The target is a thioredoxin from Bacteroidota.

Target sequence: MSRFQEILNGPLPVLVDMHATWCGPCKALAPIIEEVARATTGRMRVLKVDVDRNPQMARQYQVRGVPTLLLFSGGKVVWRTSGVVPAGTILEAVRTHTAQ
Starting binder sequence: LELIPNEEYDEELVELAKKVFEAIINGKGVDVKKYESKDYVVLIVDLDEDSYLVFAYDKKDVRKGKKVKVDAYLFKRSDGGSPKYASFTIQ

Predicted complex (target, then binder):
């Protein structure tokens, strides 16, 4: 079992930022993700995954473009979005789709 | 796995994006969400219920007093997440 799978199956929700170094919008999402991470300290894990370094994972979760956010609860994707969104959108999804 | 590029450059967007960005920095009543990291500022502005602009620029360019390159992405909620892209500079 990979370290990633261990985290996904852990007790906290996990927000995964699927990104690539060639992706301009991915850079714009980074400060937003930092704000979400600060707002959810101790209540959610936040991870970044480079799709070029992890192509099998991108395929497994059917990532068709970057950036893509995947929200996991209980080891399963409960919400996803693509593109750049405000922190409030992400935080509402966490509240709605996880036991926060 | 072959990923589809997320953005398409749109020269017609340049004029709109520049006007909106200048309205933001001149304090002209634009409602903006601002996000800041060590390296970048990101601004998000709704145009209507379907469309919003995302601006990004490097903080180092601002601190040096140089021309600042601004990247702008037009997202449409109805469009499945592939933005139109423009870039412009400001003093």
């Amino acid at each position: 079992m990979s370290r990633f799978q261990e985290i996904l199956n852990g007790p906290l929700p996990v927000l995964v930022d699927m990104h690539a170094t060639w992706c301009g919008p991915c850079k714009a999402l980074a400060p937003i993700i930092e704000e979400v991470a600060r707002a959810t300290t101790g209540r959610m894990r936040v991870l970044k995954v480079d799709v070029d370094r992890n192509p099998q994972m991108a395929r497994q979760y059917q990532v068709r473009g970057v950036p893509t956010l995947l929200l996991f609860s209980g080891g399963k994707v409960v919400w996803r979005t693509s593109g750049v969104v405000p922190a409030g959108t992400i935080l509402e999804a966490v509240r709605t789709h996880t036991a926060q | 796995l072959e990923l589809i590029p997320n953005e398409e450059y749109d020269e017609e967007l340049v004029e709109l994006a520049k006007k909106v960005f200048e309205a933001i920095i001149n304090g002209k009543g634009v409602d903006v969400k601002k996000y800041e990291s060590k390296d970048y500022v990101v601004l998000i502005v709704d145009l209507d219920e379907d469309s919003y602009l995302v601006f990004a620029y490097d903080k180092k360019d601002v601190r040096k007093g140089k021309k600042v390159k601004v990247d702008a992405y037009l997202f449409k909620r109805s469009d499945g997440g592939s933005p139109k892209y423009a870039s412009f500079t400001i003093q």

Both the structures and the verdicts on binding below are computed from models of the complex; nothing here has been measured.

The first trial puts glycine in place of Phe75, a residue on the binder's fourth strand. In the reference, which at this point is the starting binder, the Phe75 ring packs against Gly83 and Val84 of the target, where a strand runs into a loop. If I had to sum up this mutation in a word, it'd be worse, and by a wide margin on the predicted binding. The model no longer settles on a dependable placement of the binder, so no new contacts can be read. The likely reason is size: glycine has no side chain to cover Val84. The reference stays as it is.

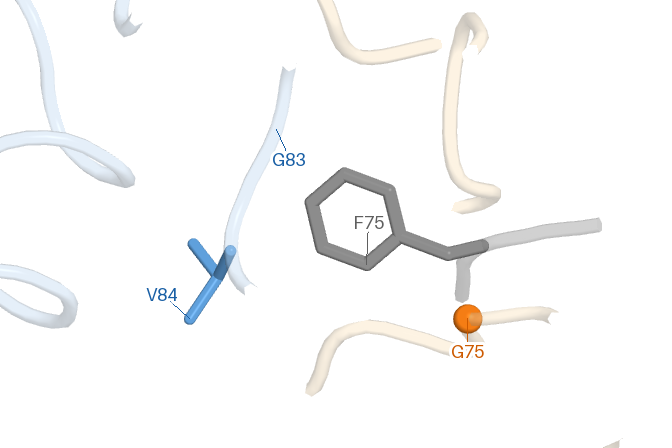
Close-up of glycine in place of Phe75, with the old side chain in gray, the new residue in orange and the target's Gly83 and Val84 in blue. In every panel, a dashed line is a polar contact in that particular model; only those that persist from model to model count as bonds in the text.

The second trial makes two mutations at once: isoleucine in place of Leu3 and phenylalanine in place of Val54. Leu3 sits in the binder's N-terminal loop and packs on the target's Trp22, Val51 and Arg64; Val54, on the third strand, packs on the target's Val84. Swapping in this pair is predicted to leave a much weaker binder of the target. Neither new side chain has a contact that can be trusted. Isoleucine is close to leucine in size and polarity, so the larger ring at position 54 is the more likely source of trouble, but the pair was not separated. Neither mutation is kept.

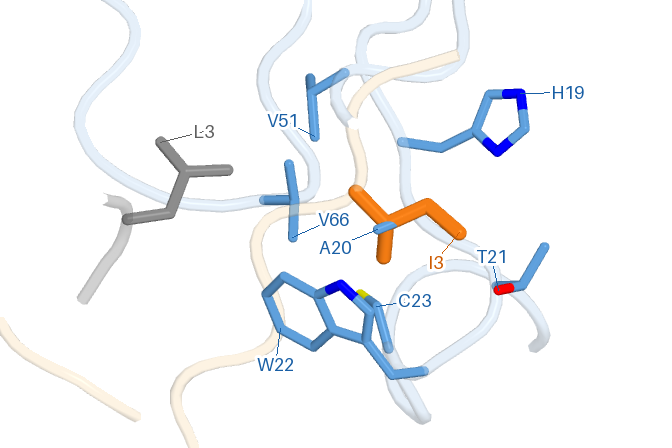
Close-up of isoleucine in place of Leu3, laid onto the earlier design's pose, with target residues including Trp22, Val51 and Val66.

The third trial returns to the same strands, with asparagine in place of Val54 and tyrosine in place of Phe75. As before, Val54 rests on the target's Val84, and Phe75 covers Gly83 and Val84. In terms of binding the target, the double mutant is presumably far inferior to the reference. Its pose is again too uncertain to give reliable contacts. Asparagine puts a polar group where a greasy one met Val84, which probably hurts; tyrosine keeps the ring but adds a hydroxyl, and its share of the damage can't be told. The reference carries on without either.

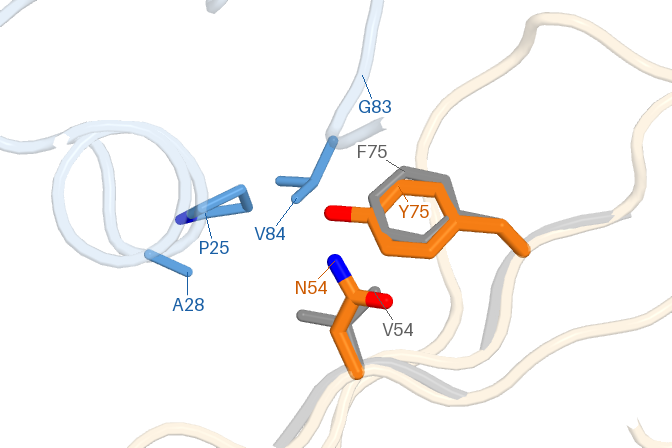
Close-up of asparagine in place of Val54 and tyrosine in place of Phe75, laid onto the earlier design's pose, with the target's Pro25, Ala28, Gly83 and Val84.

The fourth trial puts tryptophan in place of Tyr35 on the binder's first strand. Tyr35 packs on the target's Pro31, Ile32, Glu35 and Ala87, and its side chain hydrogen-bonds to the backbone of Ala87. The predicted effect on target engagement is plainly a reduction relative to the reference. Tryptophan keeps all the packing, adds Pro86 and forms a hydrogen bond to the target's Glu35, but the bond to the Ala87 backbone is gone. Elsewhere, the binder's Leu3 loses Trp22 and its Asn6 loses Gly65. The larger ring system probably fits at the expense of that backbone bond and of the N-terminal loop. Tyr35 stays.

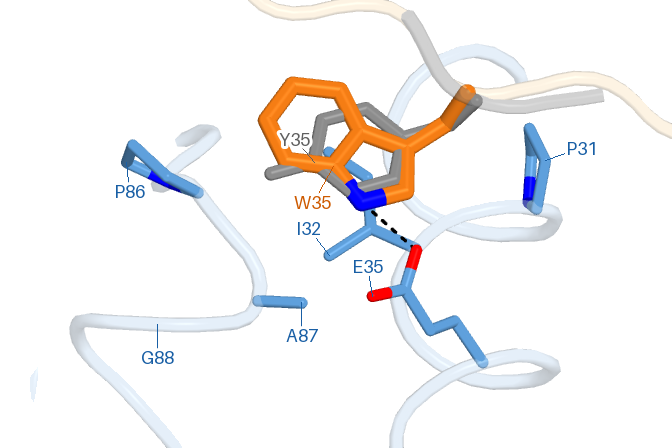
Close-up of tryptophan in place of Tyr35, with the target's Pro31, Ile32, Glu35, Pro86, Ala87 and Gly88.

The fifth trial puts serine in place of Tyr9, in the N-terminal loop. Tyr9 has no steady contact with the target. Serine at this position, on the binder: predicted binding is up versus the reference. The contacts don't explain the gain. Ser9 touches nothing on the target either, and the loop around it gives some contacts up: Leu1 leaves Arg59, Asn6 leaves Gly65, and the backbone hydrogen bond between the binder's Ile4 and the target's Arg64 disappears. An effect within the binder itself is possible, but the model doesn't show one. Ser9 is carried forward, and the design that holds it becomes the reference.

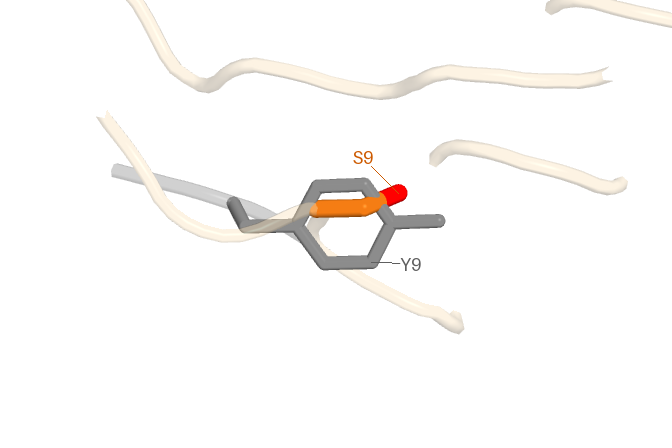
Close-up of serine in place of Tyr9, with no target residue close enough to be drawn.

The sixth trial puts tryptophan in place of Val42, on the binder's second strand. Val42 packs on Ala28 and Pro31, two small residues along a target helix. If I had to sum up this mutation in a word, it'd be worse, with a large predicted loss. The modelled complex loses its definition, and no contact for Trp42 can be relied on. Bulk is the likely problem: valine is small enough to lie against that helix, while tryptophan is much larger and would push the surfaces apart. Val42 is retained.

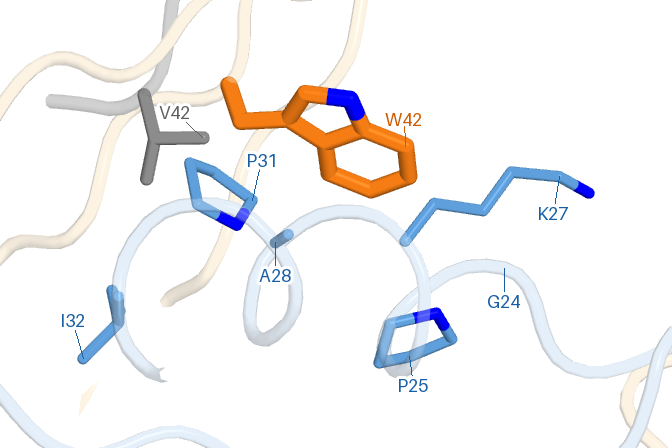
Close-up of tryptophan in place of Val42, with the target's Gly24, Pro25, Lys27, Ala28, Pro31 and Ile32.

The seventh trial puts tyrosine in place of Asp46, further along the second strand. Asp46 makes no steady contact with the target. Swapping in tyrosine is predicted to leave a much weaker binder of the target. Tyr46 does find something to touch, packing on the target's Pro86, but the binder's Lys33 loses its own packing on that same proline. The new contact thus looks more like an exchange than an addition, and the mutation also removes a negative charge. Neither point fully accounts for so large a drop. Asp46 remains in the reference.

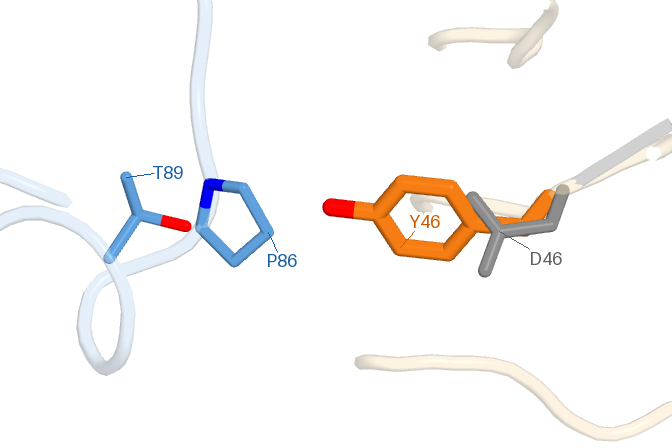
Close-up of tyrosine in place of Asp46, with the target's Pro86 and Thr89.

The eighth trial goes back to position 35 with methionine in place of Tyr35. In the current reference, Tyr35 packs on Pro31, Ile32, Glu35, Pro86 and Ala87 of the target and keeps its side-chain hydrogen bond to the Ala87 backbone. In terms of binding the target, methionine presumably makes the binder far inferior to the reference. No dependable set of contacts emerges for it. Methionine is greasy but has neither an aromatic ring nor a hydroxyl, so it can't replace the hydrogen bond. Tryptophan, which kept the packing but lost the same bond, was also predicted to be worse, though less severely. Tyr35 stays again.

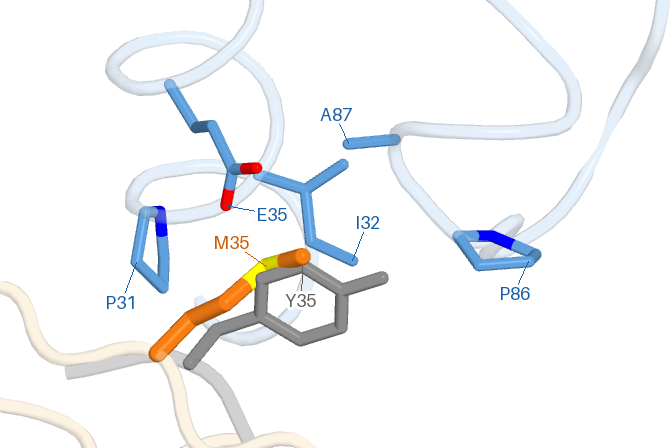
Close-up of methionine in place of Tyr35, with the target's Pro31, Ile32, Glu35, Pro86 and Ala87.

The ninth trial puts glutamate in place of Tyr73 on the fourth strand. The Tyr73 ring packs on the target's Gly24 and Pro25, at the start of a helix. The predicted effect on target engagement is a large reduction relative to the reference. The binder's placement becomes uncertain, and Glu73 has no contact worth naming. The likely reason is that a charged, non-aromatic side chain is a poor substitute for a ring lying against glycine and proline. Tyr73 is kept.

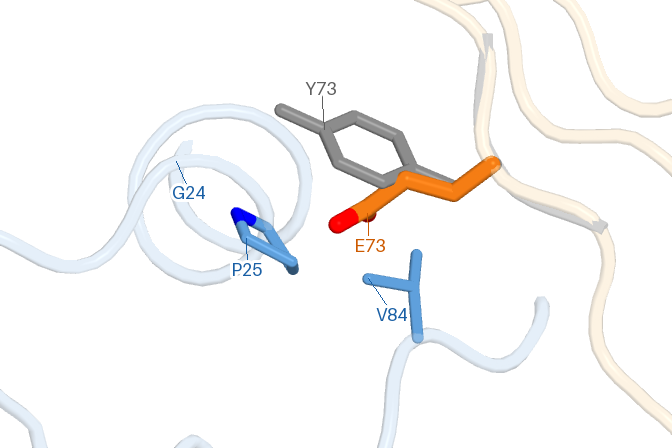
Close-up of glutamate in place of Tyr73, laid onto the earlier design's pose, with the target's Gly24, Pro25 and Val84.

The tenth trial puts phenylalanine in place of Ser37, in a loop after the first strand. Ser37 is a small side chain packing on the target's Pro31. Phenylalanine here, on the binder: predicted binding is down versus the reference, plainly though not drastically. On contacts alone one might expect the reverse, since Phe37 keeps Pro31 and adds the target's Glu34, while the binder's Tyr40 also comes to rest on Pro31. The contacts don't explain the loss; exposing a large greasy ring beside a charged glutamate may be part of it. Ser37 stays.

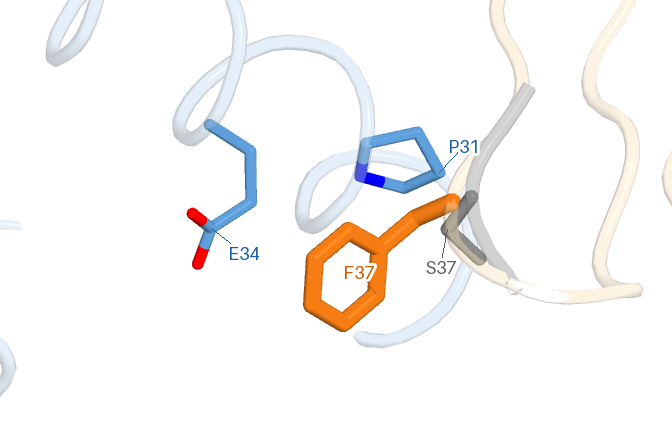
Close-up of phenylalanine in place of Ser37, with the target's Pro31 and Glu34.

The eleventh trial pairs tyrosine in place of Val54 with methionine in place of Tyr73. Val54 packs on the target's Val84, and Tyr73 on Gly24 and Pro25. If I had to sum up the pair in a word, it'd be worse, again by a large predicted margin. Neither residue ends up with a reliable contact. One mutation puts a bulky ring where a small side chain sat, and the other removes a ring from Gly24 and Pro25. Either could be harmful, and the trial can't apportion the blame. Both original residues are kept.

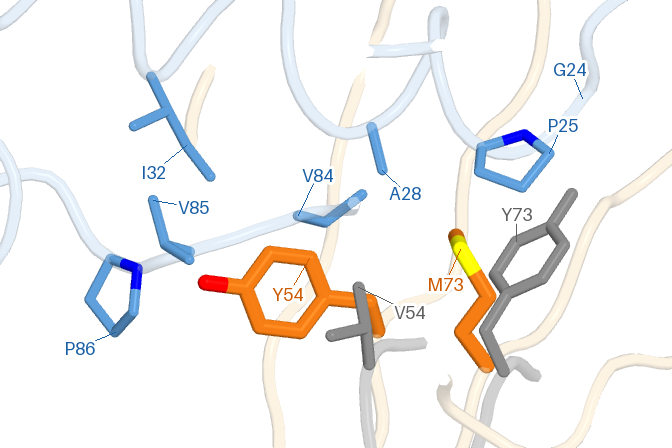
Close-up of tyrosine in place of Val54 and methionine in place of Tyr73, with the target's Gly24, Pro25, Ala28, Ile32, Val84, Val85 and Pro86.

The twelfth trial combines phenylalanine in place of Glu2 with alanine in place of Tyr52. Glu2, in the N-terminal loop, only grazes the target's Arg64 and Gly65. Tyr52, on the third strand, uses its side chain to hydrogen-bond to the backbone of Val84. Swapping in both is predicted to leave a much weaker binder of the target. The pose is lost, and with it any readable contact. Alanine can't make the hydrogen bond that Tyr52 made, and phenylalanine removes a negative charge near Arg64. The first looks the weightier loss, but the two were never tested apart. The reference is unchanged.

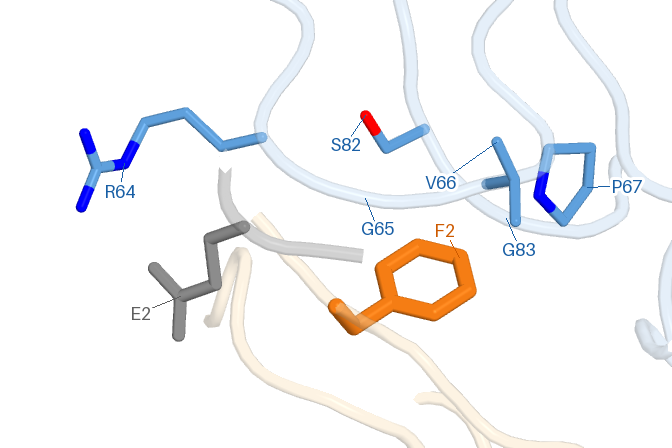
Close-up of phenylalanine in place of Glu2, laid onto the earlier design's pose, with the target's Arg64, Gly65, Val66, Pro67, Ser82 and Gly83.

The thirteenth trial joins phenylalanine in place of Val54 to lysine in place of Gly80. Val54 again packs on the target's Val84; Gly80, in a loop near the binder's C-terminal end, has no steady contact. In terms of binding the target, the pair presumably makes the binder far inferior to the reference. Neither new side chain can be placed with confidence. The extra bulk at position 54 is the natural suspect, since every replacement there so far has come with a large predicted loss, but each was made alongside another mutation. Neither change is carried forward.

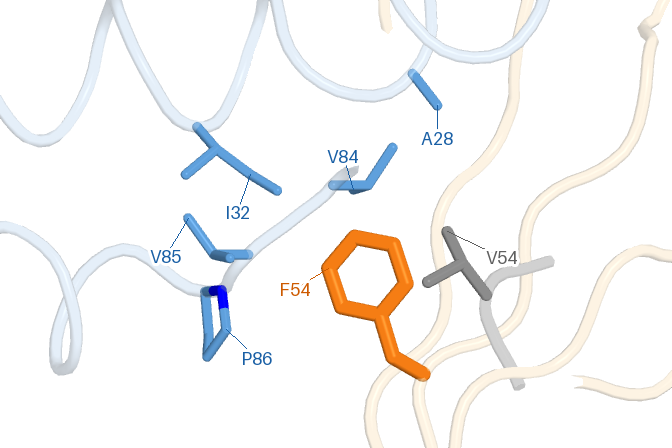
Close-up of phenylalanine in place of Val54, with the target's Ala28, Ile32, Val84, Val85 and Pro86.

The fourteenth trial puts phenylalanine in place of Glu7 and valine in place of Pro83. Neither original residue has a steady contact with the target. The predicted effect on target engagement is comparable to the reference. Phe7 and Val83 make no steady contact either, which fits the flat result: the interface is essentially untouched. With no gain to justify them, the mutations are dropped.

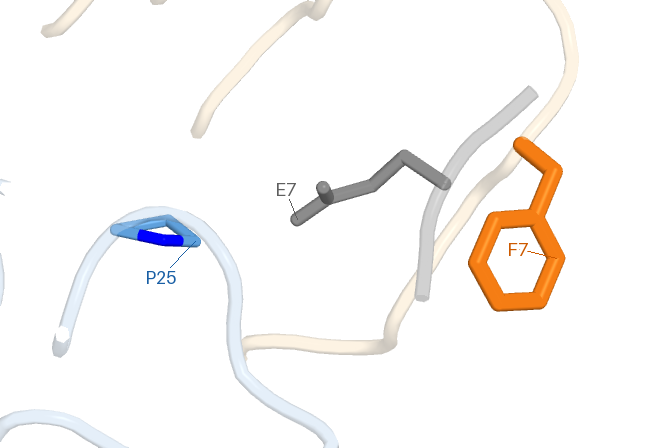
Close-up of phenylalanine in place of Glu7, with the target's Pro25.

The fifteenth trial puts tyrosine in place of Ser51, on the third strand, and lysine in place of Gly80. Neither Ser51 nor Gly80 steadily touches the target. The two together, on the binder: predicted binding is up versus the reference. Tyr51 still makes no contact, but Lys80 hydrogen-bonds to the target's Thr81 and packs on Ser82 and Val85, and the binder's Leu1 now packs on Arg64. A long side chain that can both hydrogen-bond and pack probably helps here, though a contribution from Tyr51 can't be excluded. Both mutations are kept, and this design becomes the reference.

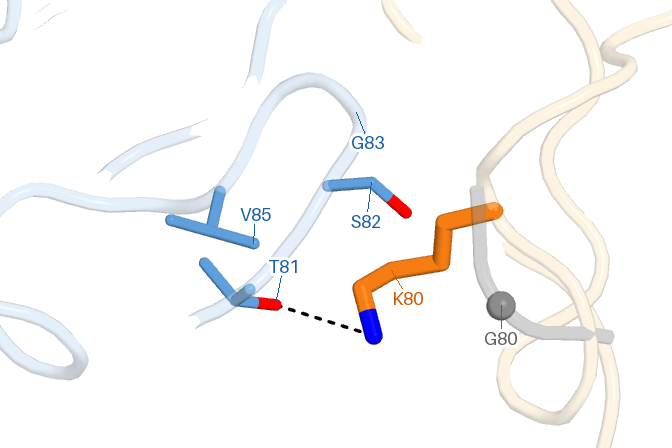
Close-up of lysine in place of Gly80, with the target's Thr81, Ser82, Gly83 and Val85.

The sixteenth trial puts glycine in place of Glu7 and leucine in place of Ala56. Glu7 has no steady contact, and Ala56, on the third strand, just brushes the target's Ala28. If I had to sum up the pair in a word, it'd be better, on the predicted binding. Gly7 still touches nothing, while Leu56 packs on the target's Lys27. Some contacts go: Ile4 leaves Trp22, Ser37 leaves Pro31, and Lys80 leaves Ser82. The larger greasy side chain probably gains by covering part of Lys27, but the share due to Gly7 is unknown. Both mutations are carried forward.

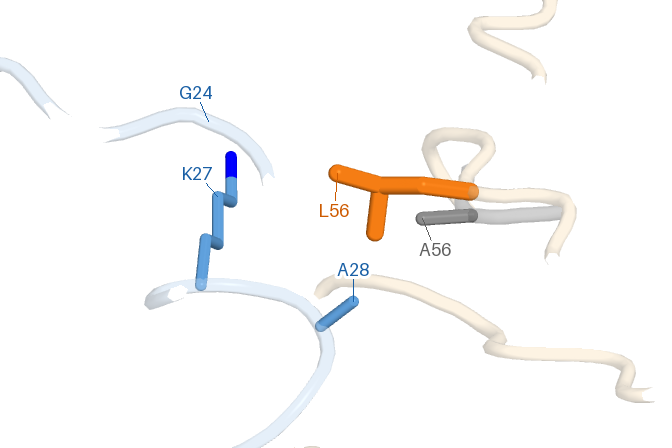
Close-up of leucine in place of Ala56, with the target's Gly24, Lys27 and Ala28.

That design is the overall best, predicted to bind far better than the starting binder. It carries Gly7, Ser9, Tyr51, Leu56 and Lys80.

Final binder sequence: LELIPNGESDEELVELAKKVFEAIINGKGVDVKKYESKDYVVLIVDLDEDYYLVFLYDKKDVRKGKKVKVDAYLFKRSDKGSPKYASFTIQ

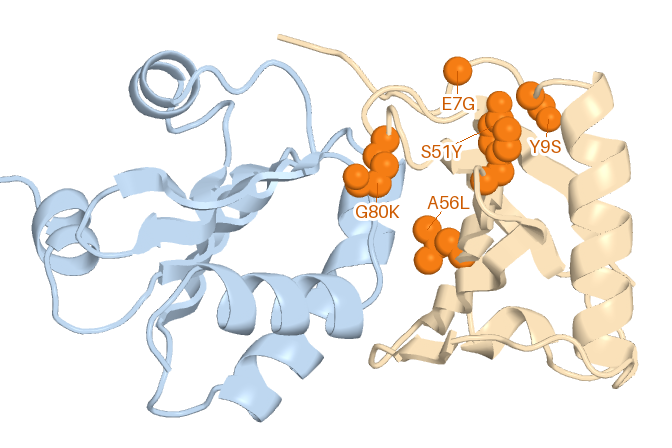
The whole final complex, with the target in pale blue, the binder in pale orange and the side chains that differ from the start shown as orange spheres.

What the predictions favor is a binder that lays a mostly greasy, partly aromatic sheet against the target's Gly24 to Glu35 helix and the stretch from Thr81 to Ala87. Position 35 wants tyrosine, which packs and also hydrogen-bonds to the Ala87 backbone; tryptophan and methionine both fall short. Position 73 wants an aromatic ring over Gly24 and Pro25, a lesson that rests mainly on the glutamate trial. Position 75 wants a ring over Gly83 and Val84, and plain phenylalanine is the safe choice, since tyrosine was tried only beside a suspect partner. Position 42 favors a small greasy residue against Ala28 and Pro31. Position 54 seems to want the same against Val84, although its replacements always came in pairs. Tyr52 is worth keeping for its hydrogen bond to the Val84 backbone, with similar caution.

At the edges, a lysine at position 80 to reach Thr81 and Val85 and a leucine at position 56 to cover Lys27 both look promising, though each arrived with a companion. Things to avoid are oversized rings facing the helix at positions 37 and 42, charge in place of the ring at 73, and tyrosine at 46, where it competes with Lys33 for Pro86. A new contact is no guarantee of a gain, as positions 37 and 46 show, and serine at position 9 is a reminder that a predicted improvement can come without any visible contact to explain it.